User: The target is a DUF3892 domain-containing protein from Chloroflexota, and the sequence may cover just one domain of it. The binder is a nanobody, and both chains are numbered sequentially as shown.
Target: MLKPIFSRPKYDGVVEAVHYEDDGQVAWVRAYERRGPTWSDHVLLDRQTLINRLKKGRRFYAGDRNEFQASEFEVSSRIKLVKTKNGEAIVLGKDKAEKDDLGSLPVI
Starting nanobody: QVQLQESGGGLVQAGGSLRLSCVASGRSISGDLMVWFRQAPGKERKFVAAILDGSTVYAESVKGRFTISRDNAKNTVHLQMNSLKPEDTAVYYCHSTDISGYLHYWGKGTQVTVSS

Folding the sequences together gives this model.
Amino acid sequence: MLKPIFSRPKYDGVVEAVHYEDDGQVAWVRAYERRGPTWSDHVLLDRQTLINRLKKGRRFYAGDRNEFQASEFEVSSRIKLVKTKNGEAIVLGKDKAEKDDLGSLPVI
Amino acid sequence: QVQLQESGGGLVQAGGSLRLSCVASGRSISGDLMVWFRQAPGKERKFVAAILDGSTVYAESVKGRFTISRDNAKNTVHLQMNSLKPEDTAVYYCHSTDISGYLHYWGKGTQVTVSS
């Protein structure tokens, strides 16, 4: 029998790596996304797609897949969207920024 | 030794099309992150398109005009370029990265020139 429906998941996406444009903007990320009760394989999300996910309230964290529990992730800080003078910045764990900055995430 | 070899570049009029190929030898690129970059004279190298398995992303300037695809059986990645503009003129480079991010390979590049 299927388990009953219960509370929302703790997070909806995990970003494991980032590619920046030369000007420092996030170009795209390598991530996993929740698909109902399961997770996607690796996906690439471009900057605008990631922004749209965040604006819709999807909770993304920096992290990696747990090698011993494939449906589990080791996550760190929340990925957030903050306002800037000229738009928005994608940041890791900060409440203010003027440029994209996903911190210590591996750059690919 | 691993080698990436691009081909399919050339001179084309604005509005035209070209199809670039990147053939890998020395290892399988199945499962690699494959990226096309381009570099115009005097400019920095810029991301064009990337593919990982079936997931693709594109630079905003090429969305709707360029399509990246992969043929794992032929160890090849393609970039179909339609509706070409003079601004697309550049040397196009193929790049591969394994899933760990440690192994990186660059092709030698292929020139694309779009005349107005």
């Amino acid at each position: 029998m299927l388990k009953p429906i219960f509370s929302r998941p703790k997070y909806d996406g995990v970003v494991e790596a980032v590619h920046y444009e030369d000007d420092g903007q996030v170009a795209w990320v390598r991530a996993y996304e929740r698909r109902g009760p399961t997770w996607s394989d690796h996906v690439l999300l471009d900057r605008q797609t990631l922004i749209n996910r965040l604006k819709k309230g999807r909770r993304f964290y920096a992290g990696d897949r747990n090698e011993f529990q494939a449906s589990e992730f080791e996550v760190s800080s929340r990925i957030k969207l903050v306002k800037t003078k000229n738009g928005e910045a994608i940041v890791l764990g900060k409440d203010k920024a003027e440029k994209d900055d996903l911190g210590s995430l591996p750059v690919i | 030794q691993v080698q990436l070899q691009e081909s399919g570049g050339g001179l084309v009029q604005a509005g035209g099309s070209l199809r670039l190929s990147c053939v890998a030898s020395g290892r399988s690129i199945s499962g690699d992150l494959m990226v096309w970059f381009r570099q115009a004279p005097g400019k920095e190298r810029k991301f064009v398109a990337a593919i990982l398995d079936g997931s693709t992303v594109y630079a905003e300037s090429v969305k709707g005009r360029f399509t990246i695809s992969r043929d794992n059986a032929k160890n090849t990645v393609h970039l179909q370029m339609n509706s070409l503009k003079p601004e697309d003129t550049a040397v196009y480079y193929c790049h591969s990265t394994d899933i760990s991010g440690y192994l990186h390979y660059w092709g030698k590049g292929t020139q694309v020139t779009v005349s107005s």
What does the binding site look like, and what does the nanobody put there?

Reply: The site is built largely from strand residues: His19, Ala27, Trp28, Arg30, Val43, Leu44, Leu45 and Asp46. Loop residues Glu21, Asp22, Asp41, His42, Val107 and Ile108 complete it. So there is a greasy centre around Trp28 and Leu44, with acidic residues near its edges.

In the nanobody, Leu33 in CDR1 packs against target Trp28, Leu44 and Ile108. From CDR2, Ala50 touches Trp28, Leu52 reaches Arg30, His42 and Leu44, and Val57 covers Trp28, Leu44, Leu45 and Asp46. Ser55 packs on Val43 and Leu44, and its side chain hydrogen-bonds to the backbone of Leu44. Framework Lys63 forms a salt bridge with Asp46, while CDR3's Ile99 packs on His42 and makes a backbone hydrogen bond to Arg30. Framework Glu44 sits uneasily close to Asp22, since both are negative.

Every structure and every outcome discussed here is computed, not measured, so whether any of these designs really binds is unknown.

User: I'm planning to introduce proline in place of Ala50. What happens to binding?

Reply: Predicted binding increases, so this swap enters the working design. Ala50, in CDR2, touches only the target's Trp28; Pro50 touches Trp28 and Leu44. Nearby, Phe47 gains Ala27, while Val57 gives up Leu45. A likely reason is that proline offers a little more nonpolar surface than alanine while staying compact.

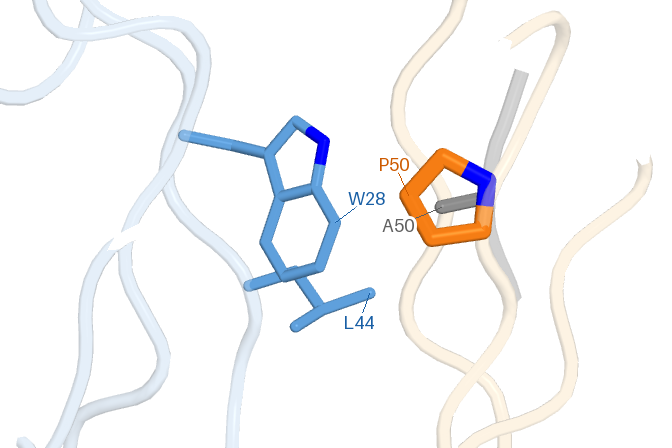
Proline in place of Ala50, with the old side chain in gray, the new one in orange and target residues Trp28 and Leu44 in blue. Dashes in these pictures mark polar contacts in a single prediction; the text counts only contacts that most of the models share.

User: Briefly: isoleucine in place of Leu33, together with leucine in place of Ile51, and binding?

Reply: The pair impairs it badly, by prediction, and the working design stays as it was. In CDR1, Leu33 spans the target's Trp28, Leu44 and Ile108, but Ile33 keeps only Ile108. Residue 51, in CDR2, merely grazes Leu44 before and after. Ser55 also stops packing on Leu44. The lost contacts point to position 33, where isoleucine's different shape may fit less well, though the swaps aren't separated.

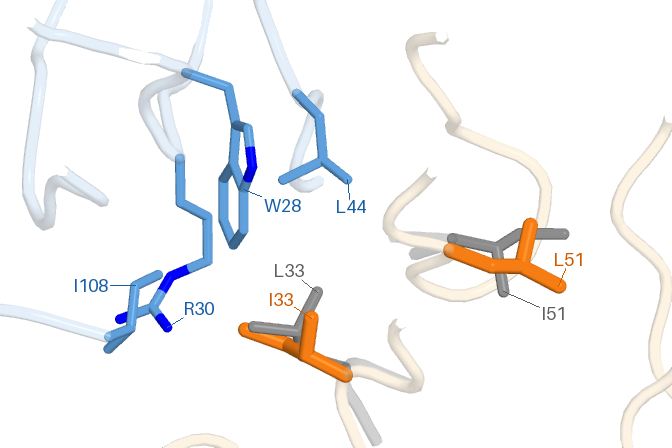
Isoleucine in place of Leu33 and leucine in place of Ile51, shown with target residues Trp28, Arg30, Leu44 and Ile108.

User: Characterise the effect of isoleucine in place of Pro50 on binding to the target.

Reply: Strongly unfavourable: predicted binding suffers a large drop, and Pro50 stays. Pro50 packs on the target's Trp28 and Leu44, whereas the model can't place Ile50 with confidence. Isoleucine is just as greasy, so the trouble is more plausibly its extra bulk than its polarity.

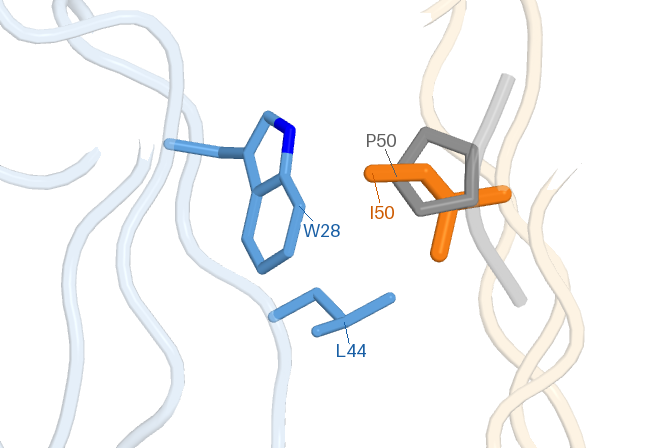
Isoleucine in place of Pro50, beside target residues Trp28 and Leu44.

User: Would it be possible for you to tell me how binding shifts, if at all, with the variant carrying alanine in place of Pro50 and valine in place of Ile99?

Reply: It shifts downward in the predictions, plainly but not drastically, so neither swap is kept. Ala50 holds on to the target's Trp28 but loses Leu44. In CDR3, Ile99 packs on His42, and the shorter Val99 only brushes it. Both changes trim nonpolar surface, which may explain the decline, but their shares can't be told apart.

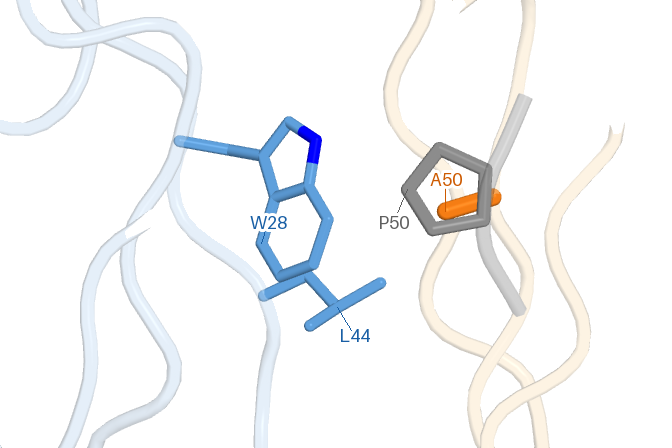
Alanine in place of Pro50, with target residues Trp28 and Leu44.

User: I'm tempted to drop phenylalanine in place of Ser55 from the panel. Would that mean missing a better binder?

Reply: No, drop it; binding is predicted to decline steeply, and Ser55 remains. This CDR2 serine packs on the target's Val43 and Leu44 and hydrogen-bonds through its side chain to Leu44's backbone. Phe55 touches only Val43 and has no group to make that bond. Around it, Val57 loses Leu44 and Lys63 loses its salt bridge with Asp46. The large ring probably disturbs a spot that suits a small polar residue.

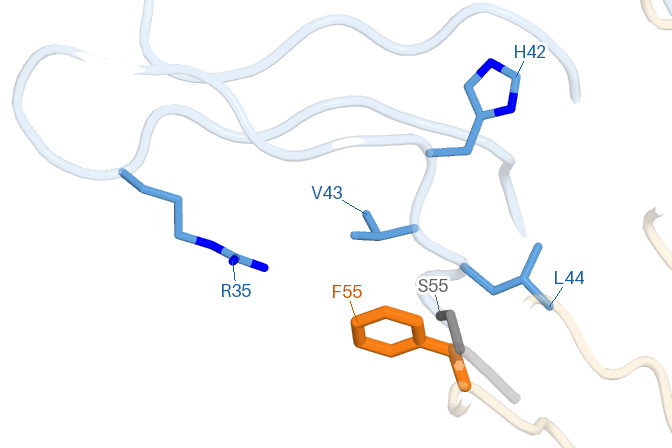
Phenylalanine in place of Ser55, near target residues Arg35, His42, Val43 and Leu44.

User: I'm planning to introduce leucine in place of Pro50 and arginine in place of Asp53. What happens to binding?

Reply: Binding decreases sharply in the predictions, and the working design is unchanged. Both positions are in CDR2. Pro50 packs on the target's Trp28 and Leu44, while Asp53 just skims His42; neither replacement gets a confident placement. Leucine's bulk may be a problem, as isoleucine's seemed to be, but this double change can't say what arginine does alone.

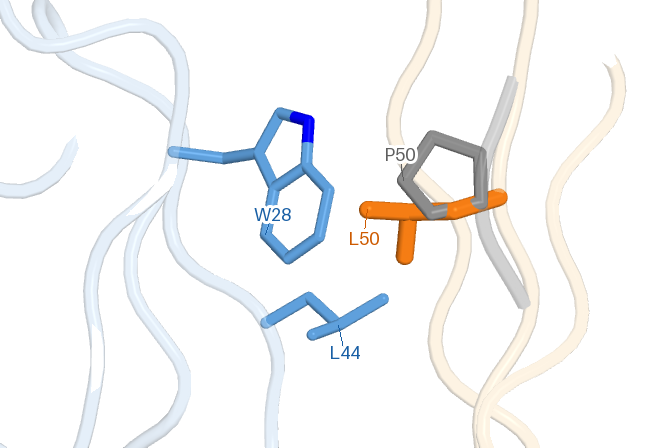
Leucine in place of Pro50, laid onto the earlier design's pose, with target residues Trp28 and Leu44.

User: Briefly: tyrosine in place of Leu52 and binding?

Reply: Impairs it, with a large predicted loss, so Leu52 stays for now. The direct contacts hardly explain this: in CDR2, Leu52 and Tyr52 both pack on the target's Arg30, His42 and Leu44. The recorded cost lies next door, where Ile99 no longer packs on His42. Perhaps the larger aromatic side chain crowds its neighbour.

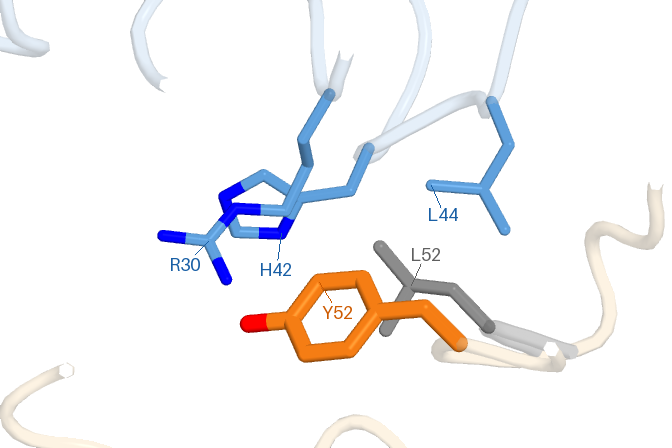
Tyrosine in place of Leu52, against target residues Arg30, His42 and Leu44.

User: Characterise the effect of phenylalanine in place of Leu33 on binding to the target.

Reply: Very unfavourable: binding is predicted to suffer heavily, and Leu33 is retained. Leu33 rests on the target's Trp28, Leu44 and Ile108, but Phe33 finds no reliable position. Phenylalanine is also nonpolar, so size and shape are the likelier obstacle in this part of the site.

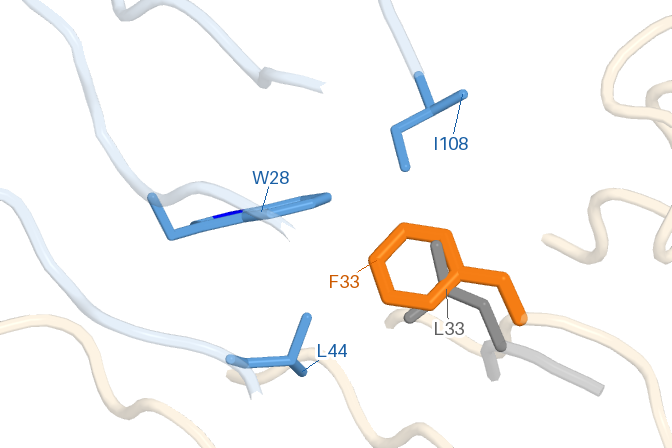
Phenylalanine in place of Leu33, with target residues Trp28, Leu44 and Ile108.

User: Would it be possible for you to tell me how binding shifts, if at all, with the variant carrying valine in place of Leu52 and glycine in place of Leu103?

Reply: It shifts upward by prediction, and both swaps join the working design. Val52 keeps the target's His42 and Leu44 but gives up Arg30. Position 103, in CDR3, has no steady target contact either way. Asp53 now packs on Asp41, while Ile99 loses His42. That balance of contacts doesn't clearly account for the gain, and the pair can't show which swap matters. What it does suggest is that a smaller nonpolar residue is tolerated at position 52.

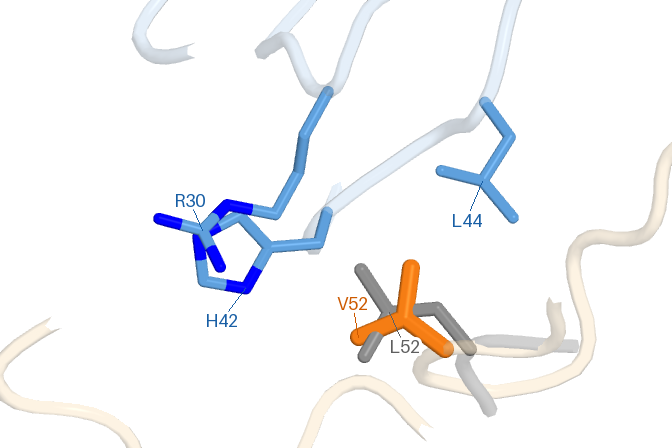
Valine in place of Leu52, alongside target residues Arg30, His42 and Leu44.

User: I'm tempted to drop phenylalanine in place of Ile51 with arginine in place of Ser55 from the panel. Would that mean missing a better binder?

Reply: No, drop it; binding is expected to fall a long way, and the working design stands. Ile51 only skims the target's Leu44, so it has little direct contact to lose. Ser55 has more: packing on Val43 and Leu44, plus its side-chain hydrogen bond to Leu44's backbone. Neither new residue is placed confidently. Two much larger side chains arriving together may be too much for this stretch of CDR2, though their effects aren't separated.

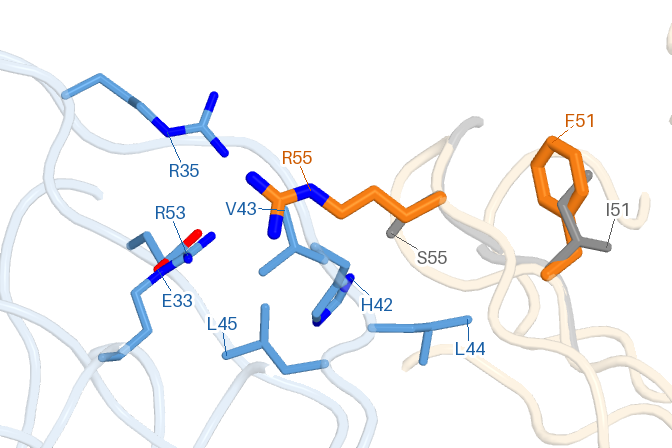
Arginine in place of Ser55 and phenylalanine in place of Ile51, laid onto the earlier design's pose, with target residues Glu33, Arg35, His42, Val43, Leu44, Leu45 and Arg53.

User: I'm planning to introduce tyrosine in place of Asp53 and arginine in place of Thr97. What happens to binding?

Reply: Binding increases in the predictions, and both swaps are carried forward. In CDR2, Asp53 packs on the target's Asp41 despite their like charges, and its side chain hydrogen-bonds to His42's backbone. Tyr53 gives up that bond but packs on both Asp41 and His42. In CDR3, Thr97 grazes Ile108, while Arg97 packs on it. Val52 also gains Val43. Removing a negative charge beside Asp41 probably helps, but the pair leaves the credit shared.

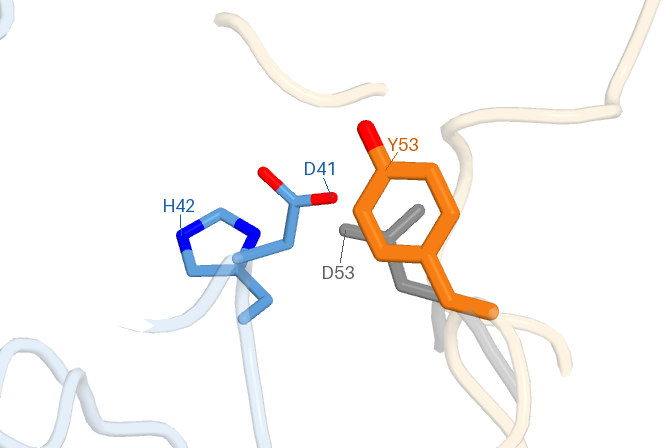
Tyrosine in place of Asp53, next to target residues Asp41 and His42.

User: Briefly: alanine in place of Ser30, together with alanine in place of Pro50, and binding?

Reply: Impairs it, a plain predicted loss, so both original residues stay. Ser30, in CDR1, has no steady contact with the target, and neither does Ala30. Ala50 keeps Trp28 but loses Leu44; Phe47 also loses Ala27, and Ser55 stops packing on Leu44. The thinner nonpolar contact at position 50 is the likelier cause, though the double change doesn't prove it.

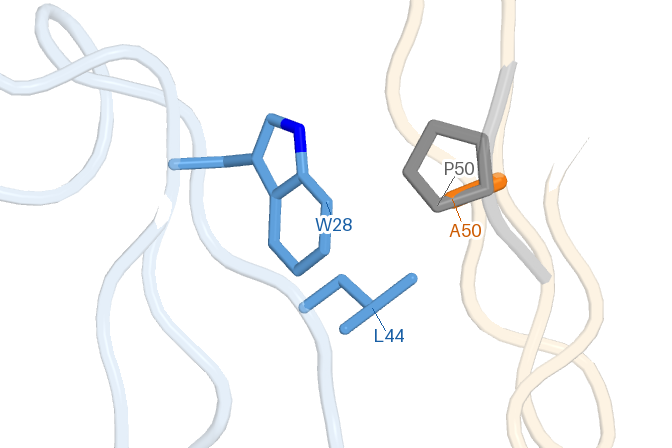
Alanine in place of Pro50, facing target residues Trp28 and Leu44.

User: Characterise the effect of tryptophan in place of Tyr53 with arginine in place of Ser55 on binding to the target.

Reply: Markedly unfavourable: predicted binding suffers a large loss, and nothing is carried over. Tyr53 packs on the target's Asp41 and His42; Ser55 packs on Val43 and Leu44 and bonds to Leu44's backbone. Neither Trp53 nor Arg55 settles into a confident position. Arginine's size and charge may suit position 55 poorly, but tryptophan's own effect stays hidden.

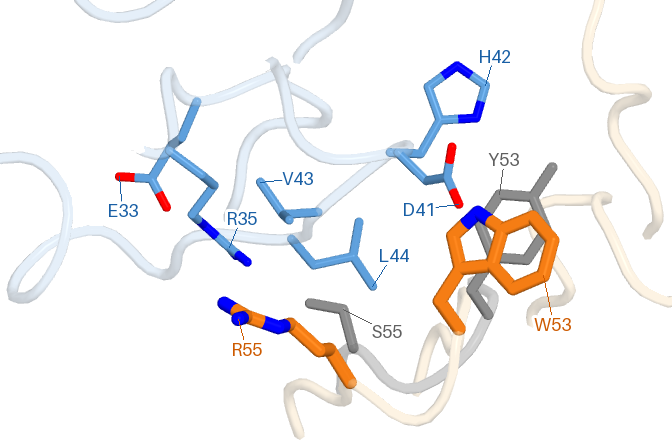
Arginine in place of Ser55 and tryptophan in place of Tyr53, with target residues Glu33, Arg35, Asp41, His42, Val43 and Leu44.

User: Would it be possible for you to tell me how binding shifts, if at all, with the variant carrying alanine in place of Leu33 and valine in place of Ile51?

Reply: It shifts far downward, according to the predictions, and the working design holds. Leu33 covers the target's Trp28, Leu44 and Ile108, while Ile51 barely meets Leu44. Neither replacement is confidently placed. Alanine is probably too small to fill leucine's role, although valine at 51 could also contribute.

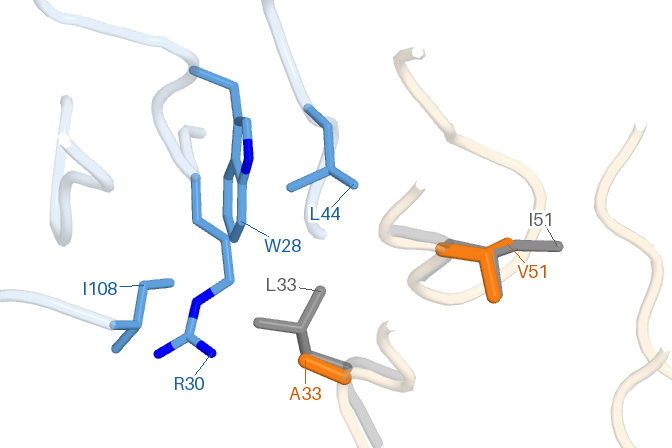
Alanine in place of Leu33 and valine in place of Ile51, with target residues Trp28, Arg30, Leu44 and Ile108.

User: I'm tempted to drop arginine in place of Leu33 with leucine in place of Tyr53 from the panel. Would that mean missing a better binder?

Reply: No, drop it; binding is predicted to decline severely, and both residues are left alone. Leu33 packs on the target's Trp28, Leu44 and Ile108, and Tyr53 on Asp41 and His42. The model is unsure where either new side chain goes. A charged arginine is a poor match for that nonpolar patch, which may be part of the reason; leucine's share at 53 is unknown.

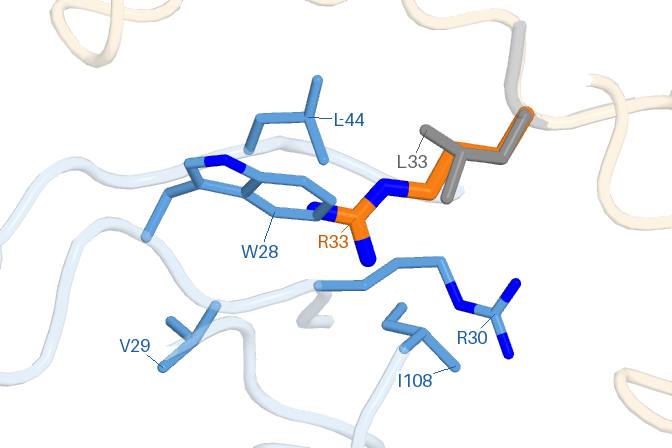
Arginine in place of Leu33, laid onto the earlier design's pose, with target residues Trp28, Val29, Arg30, Leu44 and Ile108.

User: I'm planning to introduce alanine in place of Pro50 and leucine in place of Val52. What happens to binding?

Reply: Binding decreases greatly by prediction, so Pro50 and Val52 remain. Ala50 now only grazes the target's Trp28 and Leu44, and Phe47 loses Ala27. Leu52 regains Arg30 and keeps His42 and Leu44, but drops Val43. Regaining Arg30 evidently doesn't rescue the design. Weaker nonpolar packing at position 50 may contribute, but the two swaps can't be untangled.

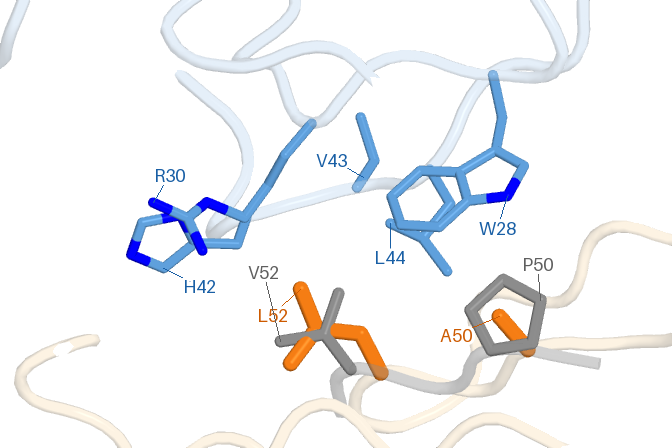
Leucine in place of Val52 and alanine in place of Pro50, with target residues Trp28, Arg30, His42, Val43 and Leu44.

User: Briefly: glutamine in place of Ser55 and binding?

Reply: Impairs it, and the predicted loss is large; Ser55 stays. Gln55 still packs on the target's Val43 and Leu44, but the side-chain hydrogen bond to Leu44's backbone is gone. Val52 also loses Val43, and Lys63 its salt bridge with Asp46. Glutamine is polar too, so polarity alone doesn't seem enough; its greater length may be what disrupts the fit.

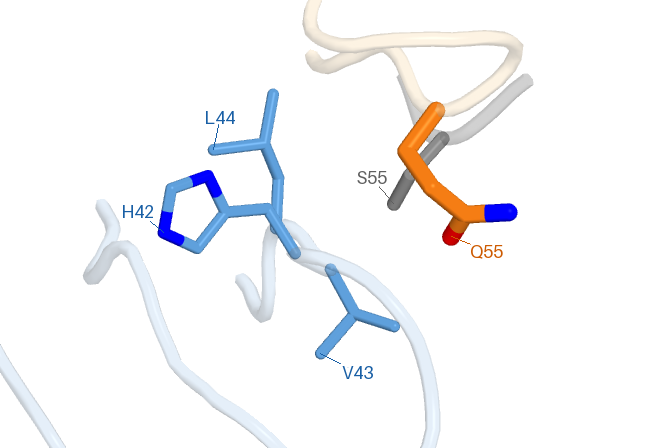
Glutamine in place of Ser55, with target residues His42, Val43 and Leu44.

User: Characterise the effect of tryptophan in place of Pro50 with valine in place of Ser55 on binding to the target.

Reply: Deeply unfavourable: predicted binding suffers, and the working design is kept. Pro50's packing on the target's Trp28 and Leu44, and Ser55's packing and hydrogen bond at Val43 and Leu44, give way to two side chains without confident positions. Tryptophan is much bulkier than proline, and valine can't make serine's side-chain hydrogen bond. Either could be responsible.

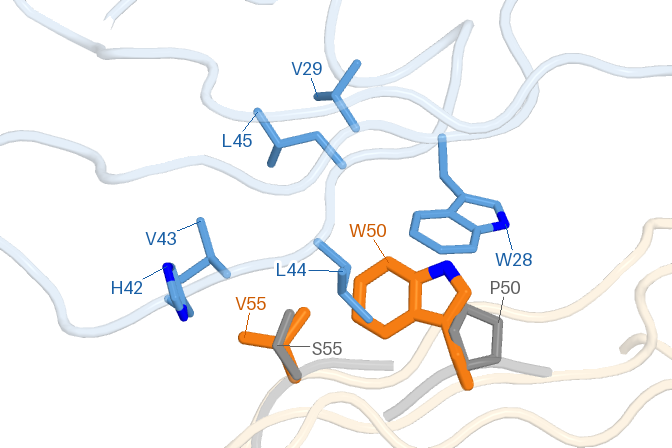
Valine in place of Ser55 and tryptophan in place of Pro50, laid onto the earlier design's pose, with target residues Trp28, Val29, His42, Val43, Leu44 and Leu45.

User: Would it be possible for you to tell me how binding shifts, if at all, with the variant carrying histidine in place of Ser55 and glutamate in place of Ile99?

Reply: It shifts downward, a plain predicted loss, and neither swap is adopted. His55 still packs on the target's Val43 and Leu44 but lacks serine's hydrogen bond to Leu44's backbone. Glu99 only brushes Arg30 and His42, where Ile99 packs on His42. Asp98 gains a backbone hydrogen bond to Arg30, yet Val57 loses Leu44 and Lys63 loses its salt bridge with Asp46. The lost contacts outnumber the gain, which may be why, but the blame can't be divided.

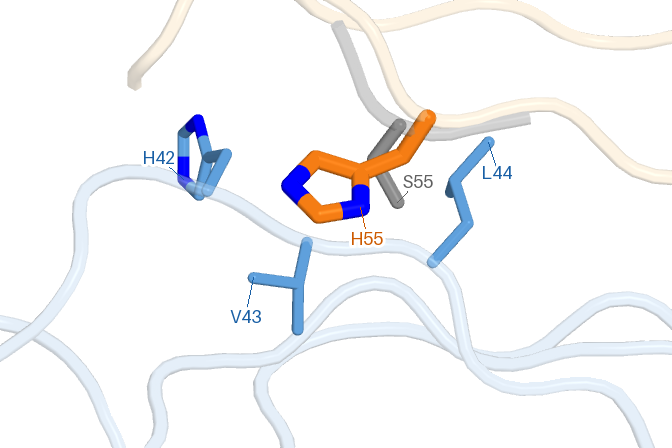
Histidine in place of Ser55, with target residues His42, Val43 and Leu44.

User: Which design stands at the end, and how does it differ from the start?

Reply: The best is the working design formed when Tyr53 and Arg97 came in. It carries Pro50, Val52, Tyr53, Arg97 and Gly103, and its predicted binding is far better than the starting nanobody's. The model is confident of its interface, which also includes a salt bridge from framework Lys46 to the target's Asp22.
Final nanobody: QVQLQESGGGLVQAGGSLRLSCVASGRSISGDLMVWFRQAPGKERKFVAPIVYGSTVYAESVKGRFTISRDNAKNTVHLQMNSLKPEDTAVYYCHSRDISGYGHYWGKGTQVTVSS

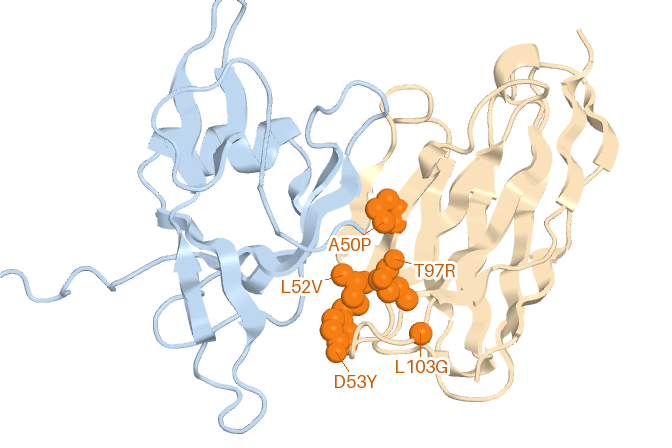
The whole final complex, with the target in pale blue, the binder in pale orange and the side chains that differ from the start as orange spheres.

User: So what does this target want from a binder?

Reply: The predictions favor a compact, nonpolar core against the target's Trp28 and Leu44. At position 33, leucine is preferred: isoleucine, phenylalanine, alanine and arginine all come with large losses, though only phenylalanine was tried alone. At 50, proline does best. Alanine gives less contact, and isoleucine, alone, fares far worse, as do leucine and tryptophan in paired swaps.

Position 55 calls for serine, small and able to hydrogen-bond to Leu44's backbone. Phenylalanine and glutamine fail there on their own; arginine, valine and histidine appear only in losing pairs. At 52, valine looks suitable and tyrosine does not, but valine arrived with Gly103, and the return to leucine came with Ala50.

Toward the edges, Tyr53 meets Asp41 and His42 without aspartate's like charge, and Arg97 packs on Ile108. They arrived together, so their separate worth is open. Ile99 is best left nonpolar and full-sized, though its valine and glutamate variants were both paired with other changes. Lys63 is worth protecting for its salt bridge with Asp46, which disappears in several of the weaker designs at position 55.

What to avoid, then, is bulk at 50 and 55, any of the tried replacements for Leu33, and a negative charge facing Asp41.